Designing a nanobody against phosphoribosyl-ATP pyrophosphatase

The target is phosphoribosyl-ATP pyrophosphatase from Alkalilimnicola ehrlichii.

Target sequence: MSEQRDILKALAEVLEERRQADPATSYVAKLHHKGLDAILKKVGEEATEAVVAAKGGDRSQVIYETADLWFHSLIMLSACDAGPDDVLAELERRFGLSGIDEKAARNGQ

Starting nanobody, numbered sequentially along the chain: QVQLQESGGGLVQAGGSLRLSCAASGSDVAVATMTWYRQAPGKQREWVATMDFRGRTEYASSVEGRFTLSRDNAKNTVYLQMNSLKPEDTAVYYCNLEDHRGSYWGQGTQVTVSS

Here is the predicted structure of the unmutated complex.
């Protein structure tokens, strides 16, 4: 259980390291080298593939394409100096056990 | 495009050692599942060892304790250290990379273990 929860953190850490790799051999470094628009294009493409997979009704393909969307979303977050923990913290703020704390935080905005 | 280049094969006497390399381009070994397979003449290809992106390894029982997977993320390369080689280890060894896009194969490297 903790192993599965940790996979997003493990991926994000490795993807952050790969920003510094050689763009000639590294896919991750190549995307960062091409710039934010290239990363965003991949996110949009994978989102479309996930939608197509869901319309097709193939459970395995939905999972596969959603995982690829999440993978590229982590690269996008990295490009924006963010990580999966920031997104999880936002979801916890909105829907977690501390809904009262979430309302208090909004009032301070 | 993803390319894999295996190297390090050759002829070695029984009990000897070899280190195979699989250099990748167009993908990152650090975020891939890396697997070695082998195929002896007249036999089906068999699984040898796998490393996941976290660096966790699993080995076929026939090679466990003798073969060790490792990687160098800076060189985008995985290695298979093969010790205590036996004639039954004679085969073409293939590197496989699975990443977010699919599965990719090298062309293989020949390992021959003579008695």
């Amino acid at each position: 259980m903790s192993e599965q929860r940790d996979i997003l953190k493990a991926l994000a850490e490795v993807l952050e390291e790969r920003r510094q790799a050689d763009p000639a051999t590294s896919y991750v470094a190549k995307l960062h080298h091409k710039g934010l628009d290239a990363i965003l294009k991949k996110v949009g493409e994978e989102a479309t593939e996930a939608v197509v997979a869901a319309k097709g009704g193939d459970r395995s393909q939905v999972i596969y394409e959603t995982a690829d969307l999440w993978f590229h979303s982590l690269i996008m977050l990295s490009a924006c100096d963010a990580g999966p923990d920031d997104v999880l913290a936002e979801l916890e703020r909105r829907f977690g056990l501390s809904g009262i704390d979430e309302k208090a935080a909004r009032n301070g905005q | 495009q993803v390319q894999l280049q295996e190297s390090g094969g050759g002829l070695v006497q029984a009990g000897g050692s070899l280190r195979l390399s699989c250099a990748a381009s167009g993908s990152d070994v650090a975020v891939a599942t890396m697997t070695w397979y082998r195929q002896a003449p007249g036999k089906q290809r068999e699984w040898v060892a796998t490393m996941d992106f976290r660096g966790r390894t699993e080995y076929a029982s026939s090679v466990e304790g003798r073969f060790t997977l490792s990687r160098d993320n800076a060189k985008n390369t995985v290695y298979l250290q093969m010790n205590s080689l036996k004639p039954e280890d004679t085969a073409v060894y293939y590197c496989n990379l699975e990443d977010h896009r699919g599965s990719y194969w090298g062309q293989g490297t020949q390992v021959t273990v003579s008695s």

Every structure and effect described here comes from computational prediction rather than measurement.

What does F53Y do in the binder's CDR2?

Prediction: This mutant is expected to reduce affinity greatly, so the starting design stays. Binder F53 rests against target I7, A10 and L11, a nonpolar patch on a helix. Tyrosine adds only a hydroxyl, yet the model can no longer place the binder reliably. The patch may have no room or hydrogen-bond partner for that group.

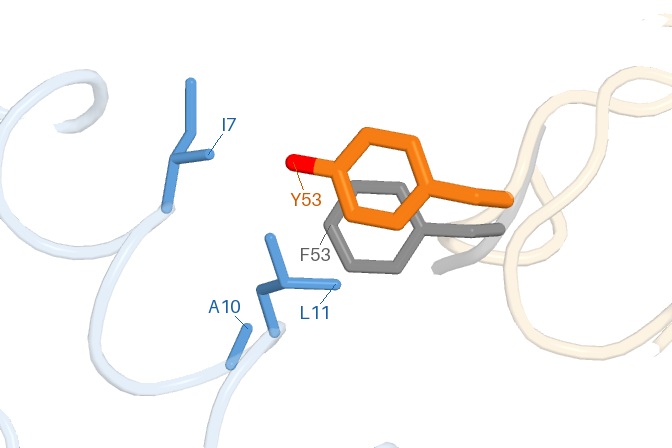
F53Y beside target I7, A10 and L11, with the old side chain gray, the new one orange and target residues blue. In every panel, a dashed line is a polar contact in that particular model; the text counts only contacts that most of the models share.

How does G26A, in CDR1, change the design?

Prediction: Lower affinity is expected, and the edit is dropped. Binder G26 forms a backbone-to-backbone hydrogen bond with T25 in a target loop, whereas alanine keeps no consistent contact. Nearby binder D28 also loses its backbone bonds to target Y27 and V28 and its packing on V28. Even a methyl group seems to disturb the fit of this loop.

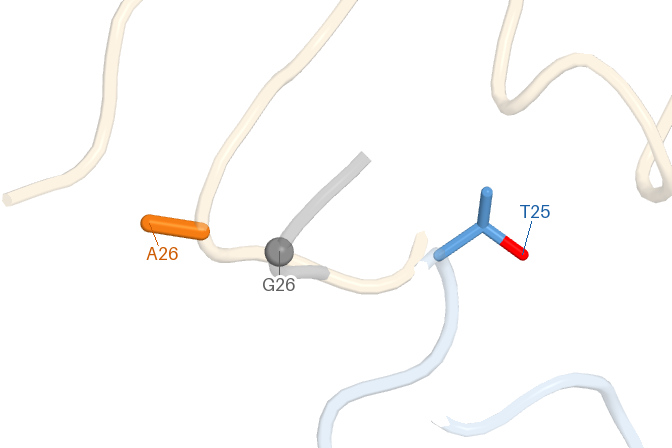
G26A shown with target T25.

What happens with D28N, also in CDR1?

Prediction: A large loss of affinity is expected. Binder D28 forms a salt bridge with target R18, hydrogen-bonds to S26, and accepts hydrogen bonds from the backbone of Y27 and V28, where a target helix begins. Asparagine has a similar shape but no charge, and the mutant has no dependable pose. The carboxylate probably matters both for pairing with arginine and for capping the helix.

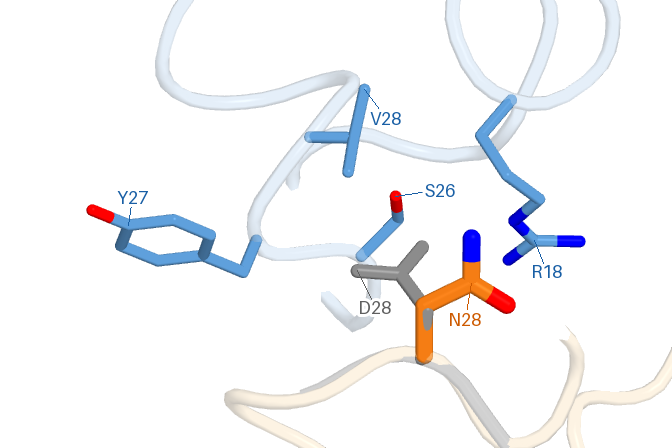
D28N laid onto the earlier design's pose, with target R18, S26, Y27 and V28.

What is the effect of D28P?

Prediction: The edit is expected to reduce affinity sharply, and binder D28 stays. Proline's side chain can make neither the salt bridge to target R18 nor the hydrogen bonds to S26, Y27 and V28, and it constrains the backbone. No reliable binding arrangement emerges.

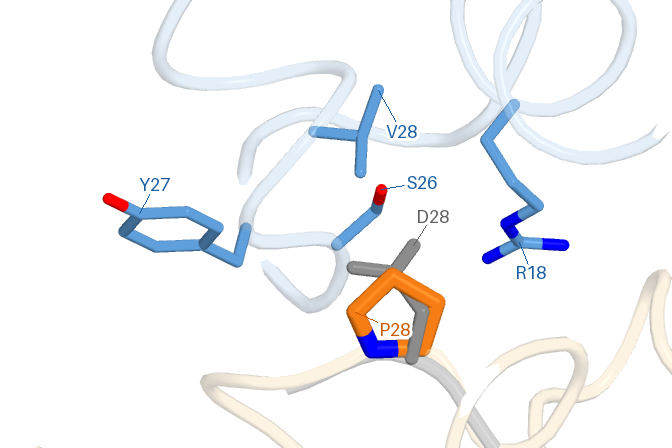
D28P overlaid on the earlier design's pose, with target R18, S26, Y27 and V28.

How does A30P fare, further along CDR1?

Prediction: This mutant is expected to enhance affinity and becomes the best design so far. Binder A30 only grazes target V14 and R18, while proline sits against R18. Binder D28 gains contact with target Y27, and binder framework residue N76 gains a hydrogen bond to R18. The ring may both supply nonpolar surface and steady the loop around this arginine.

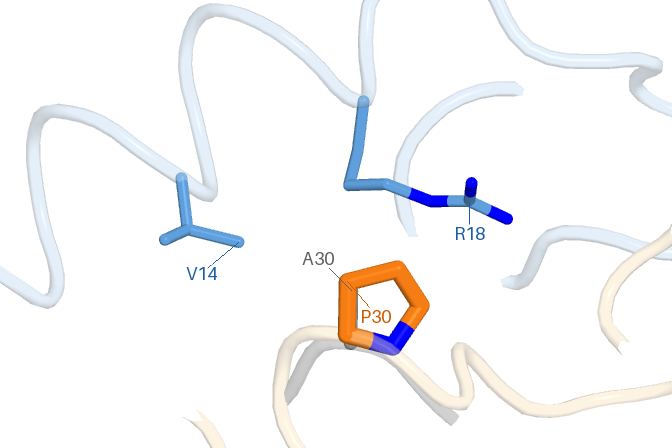
A30P shown with target V14 and R18.

With P30 in place, what does F53V do?

Prediction: Expected affinity falls far below that of the best design so far. Binder F53 now covers target I7, A10, L11 and V14, but valine only brushes I7 and is probably too short to span the patch. Binder D28 also loses contact with target Y27. New contacts from binder R54 to target D6 and binder H100 to target D68 do not compensate.

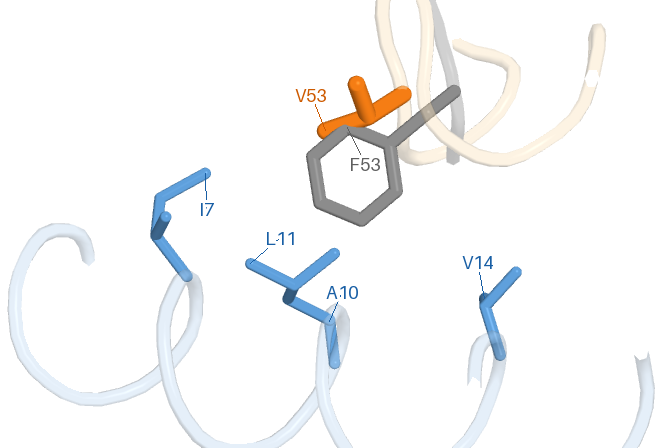
F53V shown with target I7, A10, L11 and V14.

What about F53L?

Prediction: It is expected to reduce affinity, so binder F53 is retained. Leucine is hydrophobic too, but it holds no lasting contact with the target, where phenylalanine touches I7, A10, L11 and V14. The patch appears to need the reach and broad face of the ring.

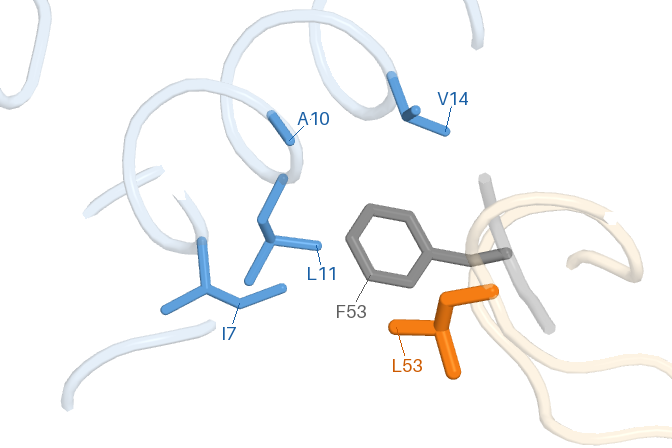
F53L shown with target I7, A10, L11 and V14.

What does H100M do in CDR3?

Prediction: Affinity is expected to stay about the same, and the edit is not kept. Binder H100 lies against target Y27, D68, F71 and H72. Methionine keeps F71 and adds A67, while binder R54 gains contact with target E3. This site seems able to accept a different way of packing around F71.

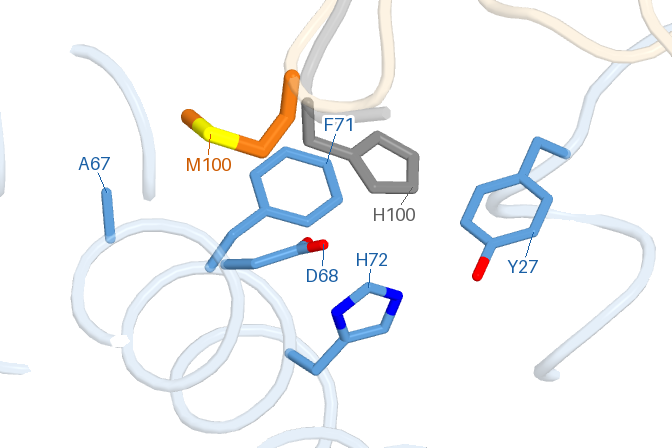
H100M shown with target Y27, A67, D68, F71 and H72.

How does the CDR3 edit G102Y turn out?

Prediction: No real change in affinity is expected, so binder G102 stays. Glycine and tyrosine both merely skim target Y64. Neighboring binder R101 trades its packing on target Y27 for Y64 and gains salt bridges to target E65 and D68. These bring no net benefit, perhaps because pairing charges also means giving up their contact with water.

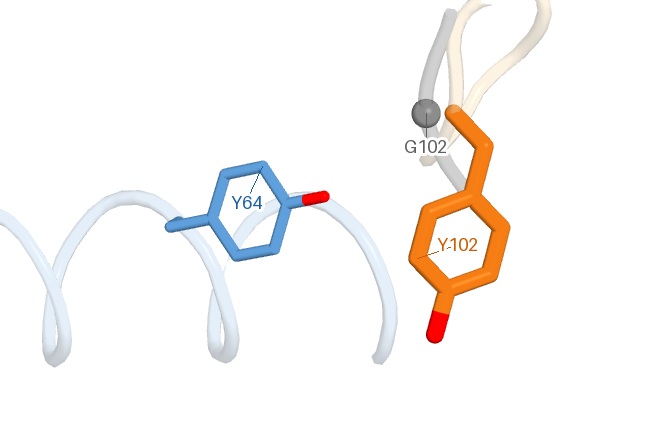
G102Y shown with target Y64.

Back in CDR1, what follows from D28W?

Prediction: The mutant is expected to reduce affinity severely and cannot be positioned with confidence. Tryptophan replaces the small acid that binds target R18, S26, Y27 and V28 with a bulky, uncharged ring system. The lost polar bonds are a likely cause, possibly worsened by crowding.

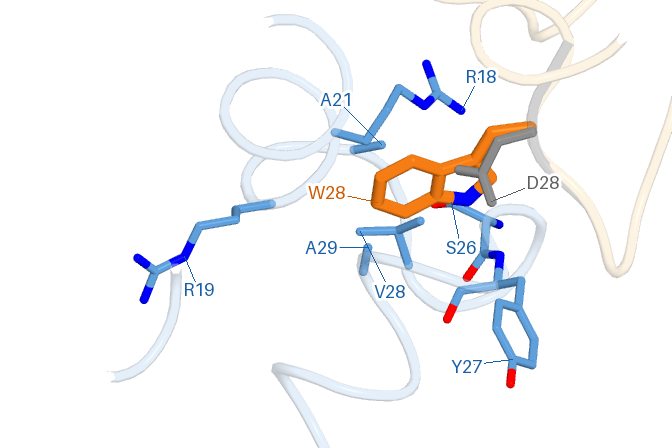
D28W laid onto the earlier design's pose, with target R18, R19, A21, S26, Y27, V28 and A29.

What does R101K do in CDR3?

Prediction: Expected affinity is essentially unchanged, and the edit is set aside. Binder R101 touches target Y27 and hydrogen-bonds to Y64 through its own backbone. Lysine keeps that bond, loses Y27 and forms salt bridges with target E46 and D68. It also comes near the positive charge of target K42, which may offset any gain.

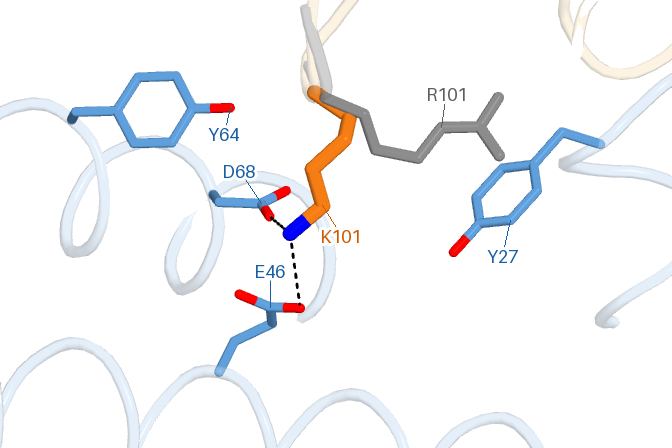
R101K shown with target Y27, E46, Y64 and D68.

And what does R101D do?

Prediction: The edit is expected to enhance affinity, and the best design so far now carries A30P+R101D. Aspartate preserves the backbone bond to target Y64, gives up arginine's packing on Y27, and sits near the like charge of target D68. These contacts do not explain the improvement. The backbone bond is common to all three residues tried here, and a positive side chain appears unnecessary.

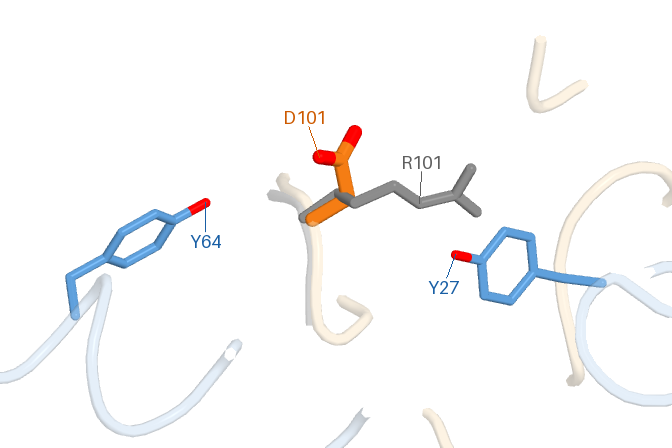
R101D shown with target Y27 and Y64.

How does D28H fare on this background?

Prediction: Much lower affinity is expected, so binder D28 remains. Histidine can form hydrogen bonds, but it lacks the negative charge that pairs with target R18. Its ring is also unlikely to reproduce aspartate's bonds to S26, Y27 and V28. The model finds no convincing pose.

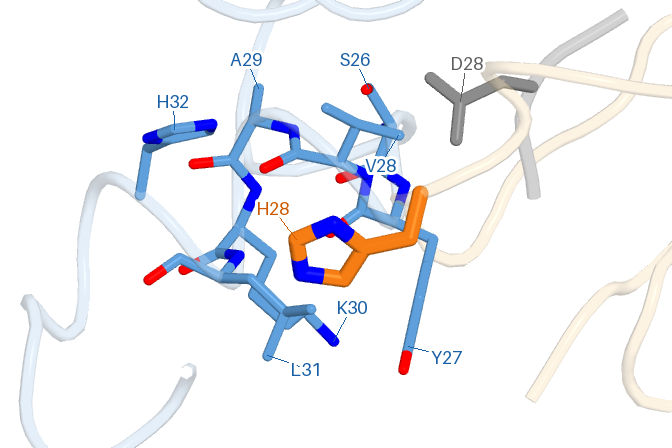
D28H overlaid on the earlier design's pose, with target S26, Y27, V28, A29, K30, L31 and H32.

What does F53L do when the binder carries both P30 and D101?

Prediction: Here it is expected to reduce affinity greatly, a larger setback than before. Leucine makes only a glancing contact with target I7, in place of phenylalanine's packing on I7, A10, L11 and V14. On both backgrounds, the smaller side chain seems unable to cover the patch.

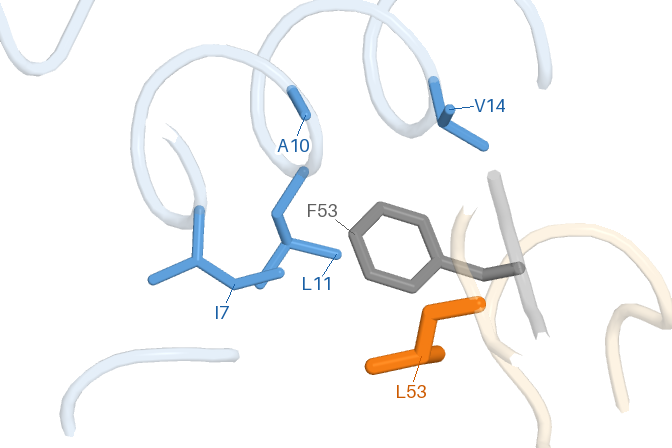
F53L on the P30 and D101 background, with target I7, A10, L11 and V14.

What comes of D28Q?

Prediction: A steep drop in affinity is expected, again with no trustworthy pose. Glutamine is neutral and one carbon longer than aspartate. It cannot form the salt bridge to target R18 and probably fits poorly among the hydrogen-bond partners at S26, Y27 and V28.

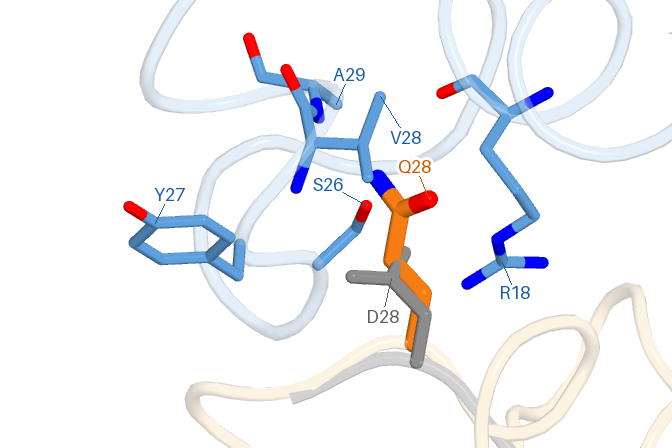
D28Q laid onto the earlier design's pose, with target R18, S26, Y27, V28 and A29.

How does S27A affect CDR1?

Prediction: The mutant is expected to leave affinity much as it is, and is not carried forward. Serine and alanine both lie just at the edge of target T25, S26 and Y27, so the serine hydroxyl seems dispensable. Binder R54 loses its bond to the backbone of target E3, and binder H100 its contact with target H72, at little apparent cost.

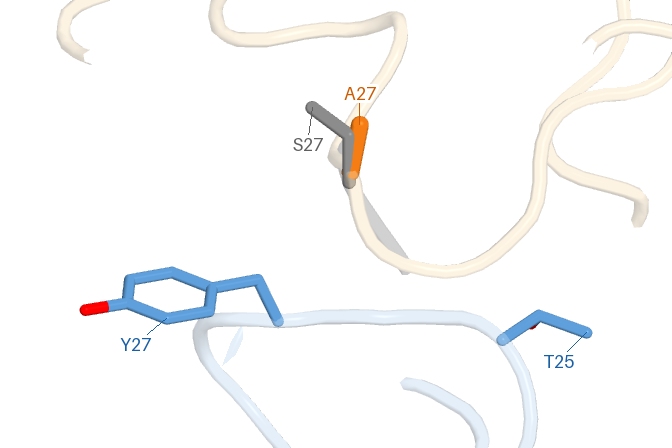
S27A shown with target T25 and Y27.

What is the result of D28E?

Prediction: It is expected to reduce affinity substantially. Glutamate retains the salt bridge to target R18 and the hydrogen bonds to S26, Y27 and V28. However, binder S25 and G26 both lose hold of target T25, and binder V31 loses target L15. The extra carbon probably displaces the surrounding loop, suggesting that length matters here as well as charge.

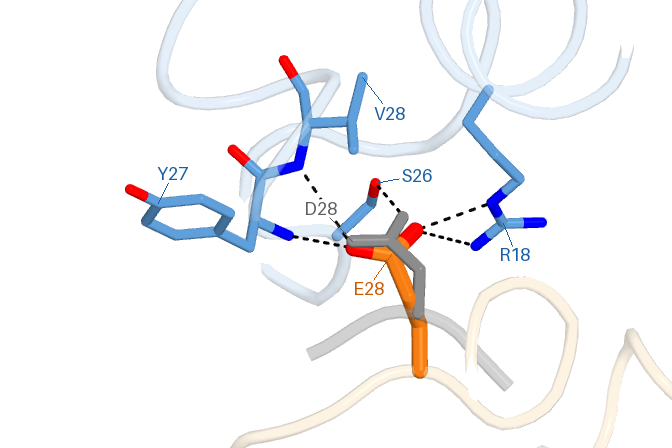
D28E shown with target R18, S26, Y27 and V28.

What does G26W do?

Prediction: Expected affinity drops markedly, and binder G26 stays. Tryptophan loses glycine's backbone bond to target T25 and only grazes Y27. Binder S25 also loses contact with target T25, binder D28 with target V28, and binder R54 with target E3. Together with G26A, this suggests that the close approach to the target loop depends on glycine's small size or backbone freedom.

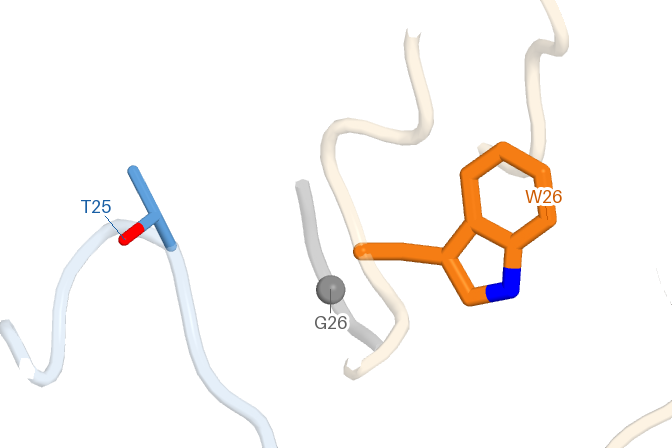
G26W shown with target T25.

The best design overall is A30P+R101D. It is expected to enhance affinity greatly over the starting nanobody, although its predicted interface carries only moderate confidence.

Final sequence: QVQLQESGGGLVQAGGSLRLSCAASGSDVPVATMTWYRQAPGKQREWVATMDFRGRTEYASSVEGRFTLSRDNAKNTVYLQMNSLKPEDTAVYYCNLEDHDGSYWGQGTQVTVSS

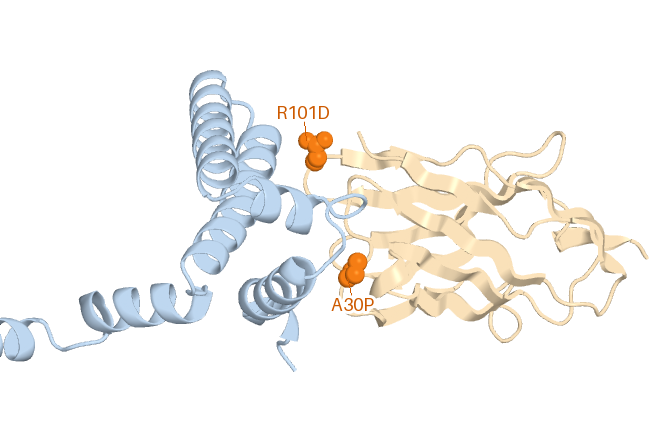
The whole final complex, with the target pale blue, the binder pale orange and the side chains that differ from the start as orange spheres.

For this target, the predictions favor a closely fitted CDR1. Binder position 28 calls for aspartate, whose short, charged side chain pairs with target R18 and caps the helix at Y27 and V28. Position 26 favors glycine for the backbone bond to target T25, and position 30 favors proline against target R18. In CDR2, position 53 favors phenylalanine across target I7, A10, L11 and V14.

CDR3 appears more tolerant. Histidine or methionine at binder position 100 can pack against target F71, and position 101 bonds to target Y64 through its backbone, with aspartate preferred for reasons the contacts leave unclear. Added salt bridges in this loop bring no predicted gain. The changes to avoid are adding a side chain at binder position 26, neutralizing or lengthening D28, and shrinking or hydroxylating F53.